The target was a WXG100 family type VII secretion target from Gammaproteobacteria.

Target sequence: MNKLNNITLTEYDFRQLNLMKETLGAYVENKIPLNVLIDRLRDLLDCLQDVNNEWKEQFYEHWLSLEQVYAVALDRNEPQSQYESYINDSVKGMDSLLGL

Starting minibinder: SKSEKKRKKKALKAYRKNKKHIRKVIKRVKKLKKSGASRRIALRILFRGIFSKGFTEFLLLELDNLPDDDFDKEIDNLEKIIEKKAEEYEKELN

Backbone model:
Amino acid sequence: MNKLNNITLTEYDFRQLNLMKETLGAYVENKIPLNVLIDRLRDLLDCLQDVNNEWKEQFYEHWLSLEQVYAVALDRNEPQSQYESYINDSVKGMDSLLGL
Amino acid sequence: SKSEKKRKKKALKAYRKNKKHIRKVIKRVKKLKKSGASRRIALRILFRGIFSKGFTEFLLLELDNLPDDDFDKEIDNLEKIIEKKAEEYEKELN
């Protein structure tokens, strides 16, 4: 069940969620790099006003996993591709929460 | 100052609203340190995982100047440090 379908959305929050969908899609299409995805999603997520906290917490868990993988790969001077399964799991979780 | 007081009020409100999330971030940071993550990575995850910019700046000031052995000790007590600071802000705003 898509938890977002059970939430009354303001017009503002609806637009913010659509921007999050577009940003995630741009990453999947290789139009933006991972660090840009992470930063933009954080900014958009922080702007949501009336989305319930349970949904936001679930989304932040995926976002934080993505940030952690990116940061660890950079610190160890390892290619991003070495962590691709973890990145894909987080993207899939975010995709599901956004109802894609 | 009036600006400083406003910042502290905003930070306290953000802490109270997001306490559960802040605990989850701290738990992740503790796991990272246990697995051998560097101080730099631990601080990055801590500061980027916590929403309040003012609260993040406070944590940076308290943690940034510690030797590595004191940093590991402070990570274990991080929830207590944050709670103590929230209480200090509460007293200052009353």

All structures and binding effects were computed rather than measured.

The first trial combined R48F and F51L in the binder, and predicted binding dropped. Arg48 had formed salt bridges with target Asp39 and Glu67, while Phe51, in the following loop, had rested on target Tyr60. The variant could not be placed reliably. Losing the charge was a plausible cause, though the trial did not separate the substitutions.

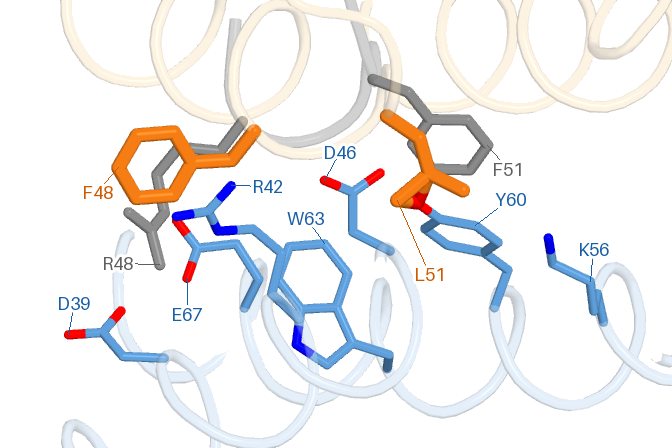
R48F and F51L near target Asp39, Tyr60 and Glu67, with old side chains in gray, new ones in orange and target residues in blue. In every panel, a dashed line is a polar contact in that particular model; the discussion ignores those that don't recur across predictions.

The V25L variant was predicted to bind about as well as the baseline, which remained the starting design. In the binder's first helix, Val25 had only grazed target Leu64. The longer leucine packed against it, without evident benefit.

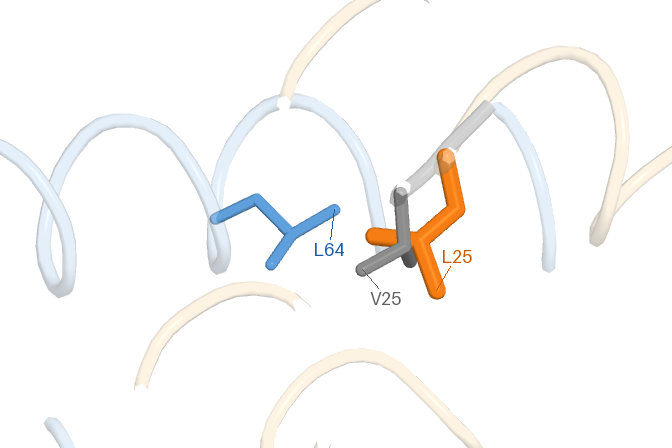
V25L beside target Leu64.

Under L32S and F51K, modelled affinity went down. Binder Leu32 had lain against target Gln68, and Phe51 against target Tyr60. Both hydrophobic side chains became polar, which may have weakened the packing, but no dependable pose emerged to show it.

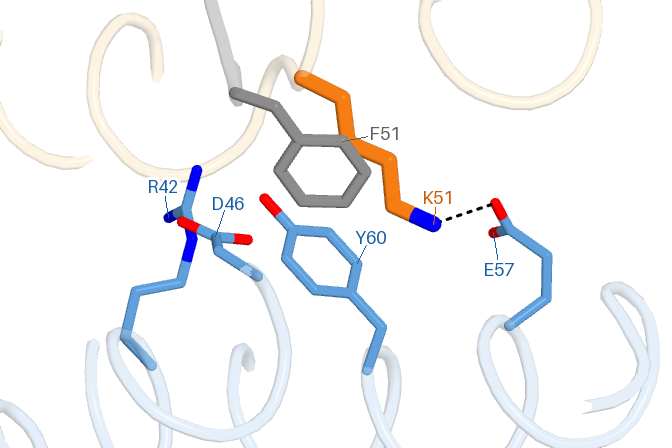
F51K near target Arg42, Asp46 and Tyr60.

Given R28I and I50D, predicted binding fell. Binder Arg28 had made a salt bridge with target Glu61 and hydrogen bonds with Ser65 and Gln68, which an isoleucine side chain cannot supply. Binder Ile50 had made a backbone hydrogen bond with target Arg42. The new arrangement was uncertain, and either substitution could have been responsible.

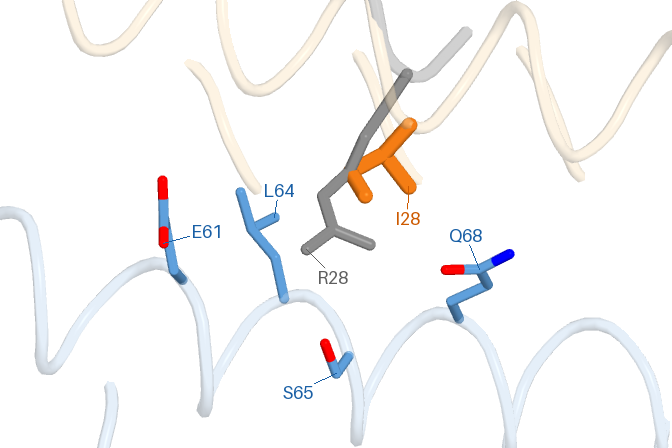
R28I facing target Glu61, Leu64, Ser65 and Gln68.

The F51M variant was computed to be roughly as good a binder as the baseline and was not kept. The flexible methionine preserved the contact with target Tyr60 and also reached Arg42, suggesting that the binder did not need an aromatic ring here.

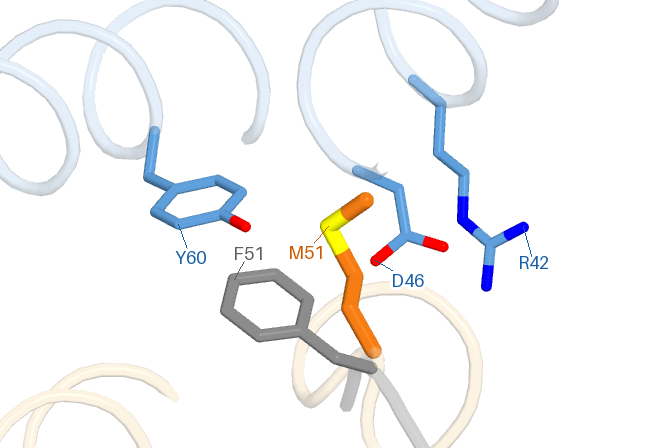
F51M with target Arg42, Asp46 and Tyr60.

Under I41M and R44I, expected affinity declined. In the binder's second helix, Ile41 had touched target Ala71 and Asp75, and Arg44 had paired with target Glu67. Removing that salt bridge may have mattered, although the variant's contacts could not be established.

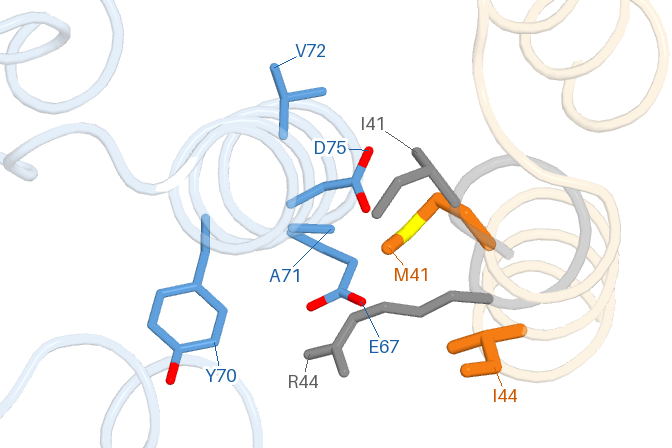
I41M and R44I laid onto the baseline pose, near target Glu67, Ala71 and Asp75.

With R28N and I45L, modelled binding dropped. Asparagine is polar, but probably too short to reproduce binder Arg28's network, and it lacks the charge. Leucine also changed the branching where binder Ile45 had met target Glu67 and Gln68. No trustworthy pose was available to distinguish these effects.

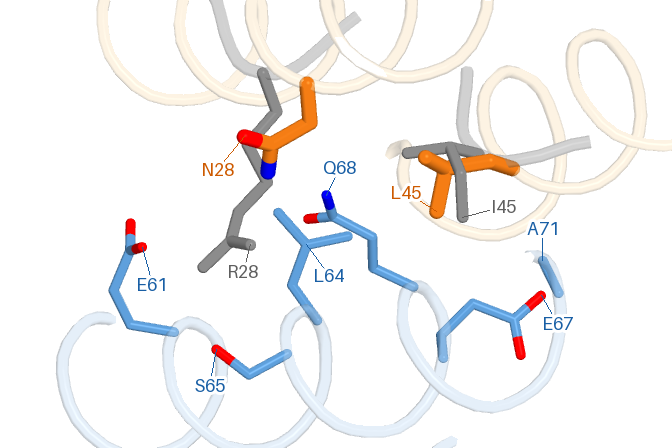
R28N and I45L opposite target Glu61, Glu67 and Gln68.

The F51S variant was predicted to be about level with the baseline, which stayed unchanged. Serine lacks the ring that had lain on target Tyr60, so that contact seemed dispensable. However, the variant's position on the target was unresolved, leaving this inference tentative.

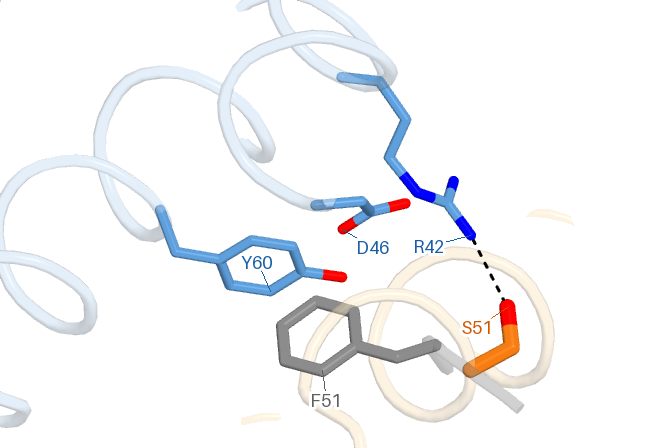
F51S near target Arg42, Asp46 and Tyr60.

Under R28Q and R48W, computed affinity went down. The binder's arginines had complemented target Glu61, Asp39 and Glu67, and both replacements were neutral. The variant had no well-defined placement, consistent with polarity and bulk being poor substitutes for charge.

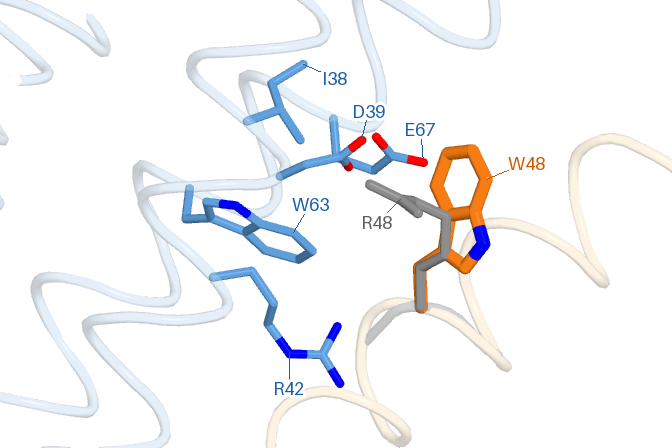
R48W laid onto the baseline pose, among target Asp39, Arg42, Trp63 and Glu67.

Given L32Y and F51V, predicted binding weakened. A large ring replaced the leucine beside target Gln68, and a small branched side chain replaced the ring beside target Tyr60. Without a reliable model of the complex, the cause remained open.

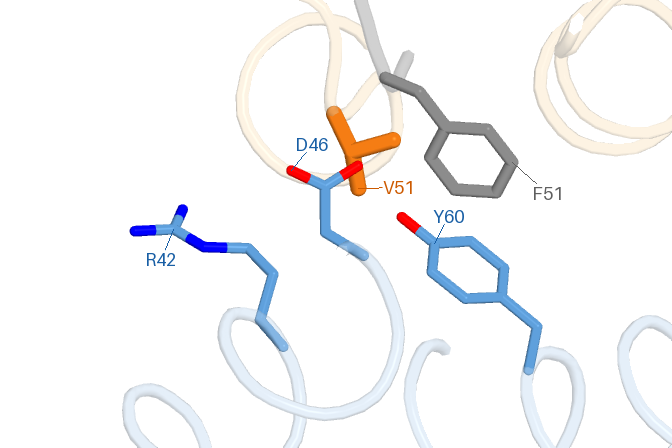
F51V beside target Arg42, Asp46 and Tyr60.

The variant with I41V and F51L was predicted to be a far better binder and became the baseline. The smaller Val41 retained contact with target Ala71 and Asp75 and added Val72, perhaps fitting that helix more closely. Leu51 had no stable partner, and hydrogen bonds from binder Arg28 to target Ser65 and from binder Ile50 to target Arg42 disappeared. These contacts did not explain so large a gain, and neither substitution could be credited alone.

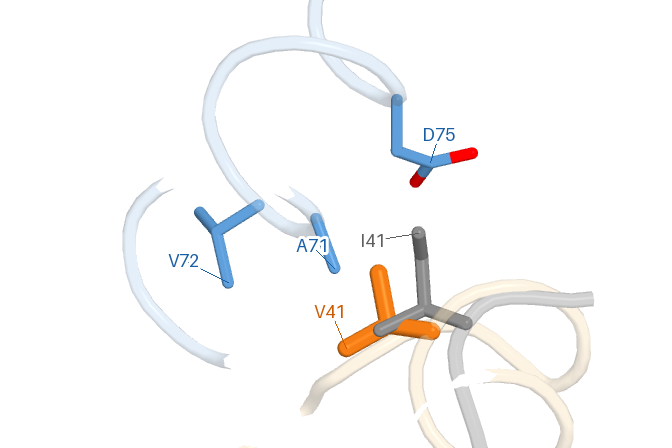
I41V against target Ala71, Val72 and Asp75.

Under K17R and R44I, modelled affinity went down sharply. Binder Lys17 had made no lasting contact, whereas Arg44 had paired with target Glu67 and lain along Tyr70 and Ala71. This made R44I the likelier cause, though the variant could not be positioned with confidence.

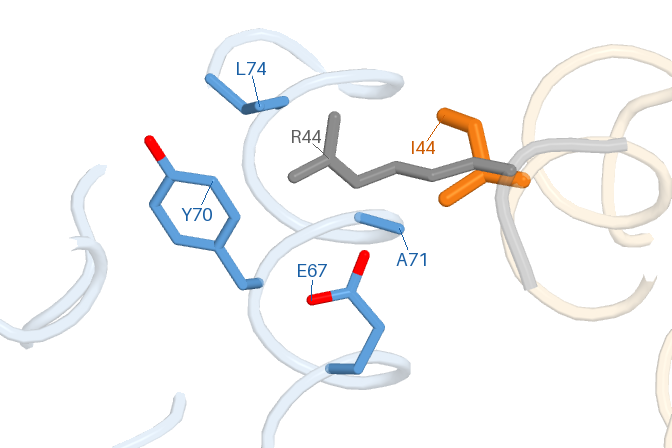
R44I near target Glu67, Tyr70 and Ala71.

With A14S and V25L, predicted binding rose, and both were carried forward. Position 14 made no consistent target contact before or after. Leu25 packed against target Leu64, and binder Ile50 regained its backbone hydrogen bond to target Arg42. Since V25L alone had made little difference earlier, the gain may have depended on Ser14 or on the altered baseline.

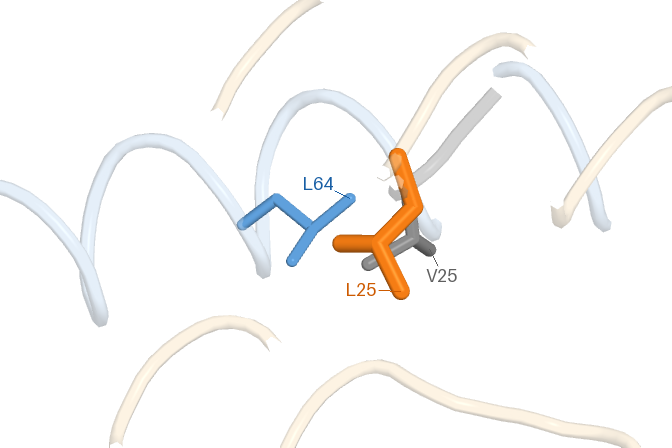
V25L next to target Leu64.

The H21L variant was computed to be a better binder than the baseline and replaced it. His21 had touched target Tyr60, while leucine also reached Lys56 and Glu57, plausibly suiting the nonpolar stems of their side chains. Binder Leu25 shifted from target Leu64 to Tyr60, and binder Ile45 and Leu51 gained contact with target Ala71 and Arg42, respectively.

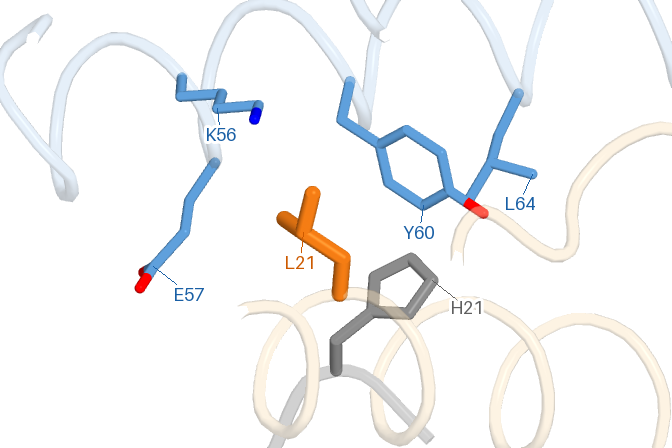
H21L among target Lys56, Glu57 and Tyr60.

Under R28K, expected affinity went down. Lysine kept the packing on target Leu64 and the hydrogen bond to Gln68, but lost the Glu61 salt bridge and the hydrogen bonds to Ser65 and the Glu61 backbone. Positive charge alone thus seemed insufficient, probably because arginine's broad guanidinium group can engage several partners at once.

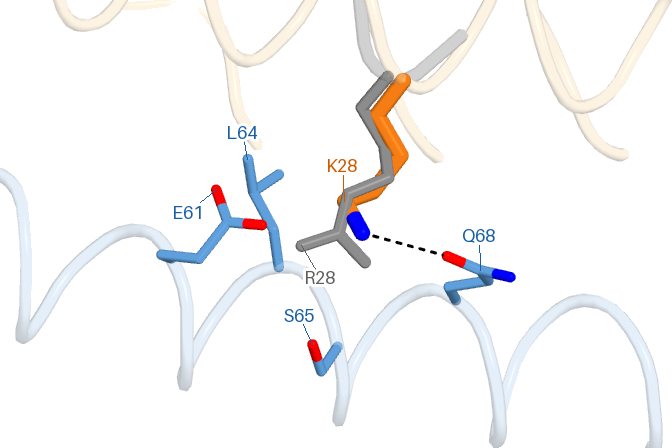
R28K facing target Glu61, Leu64, Ser65 and Gln68.

Given K24S and R44I, predicted binding dropped. Ser24 offered target Glu61 a hydrogen bond in place of a salt bridge. Ile44 still touched target Ala71 but lost Glu67 and Tyr70, and binder Lys17 came close to the similarly charged target Lys56. Poorer charge complementarity was a likely explanation.

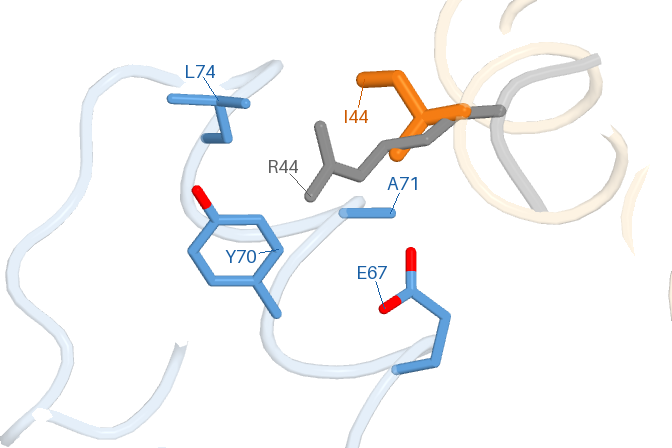
R44I opposite target Glu67, Tyr70 and Ala71.

The best design carried A14S, H21L, V25L, I41V and F51L. It had a confidently modelled interface and was predicted to bind far better than the starting design.

Final sequence: SKSEKKRKKKALKSYRKNKKLIRKLIKRVKKLKKSGASRRVALRILFRGILSKGFTEFLLLELDNLPDDDFDKEIDNLEKIIEKKAEEYEKELN

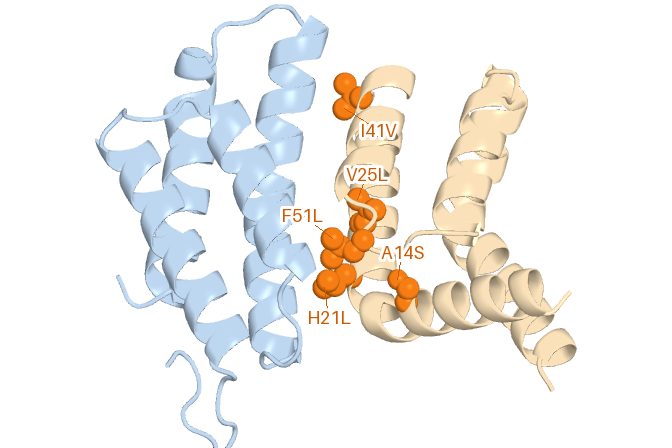
The final complex, with the target in pale blue, the binder in pale orange and the substituted side chains as orange spheres.

For this target, the predictions favored a binder that met acidic residues with long, basic side chains: Lys24 and Arg28 for target Glu61, Arg40 for Asp75, Arg44 for Glu67, and Arg48 for Asp39 and Glu67. They also favored aliphatic packing, with binder Leu21 and Leu25 on target Tyr60, and binder Val41 and Ile45 around target Ala71. Of these preferences, only leucine at 21 and arginine at 28 showed an advantage in single substitutions. Binder position 51 appeared tolerant and needed no ring. The change to avoid was removing interface arginines: every variant that replaced Arg28, Arg44 or Arg48 was predicted to bind worse, even when lysine preserved the charge at position 28.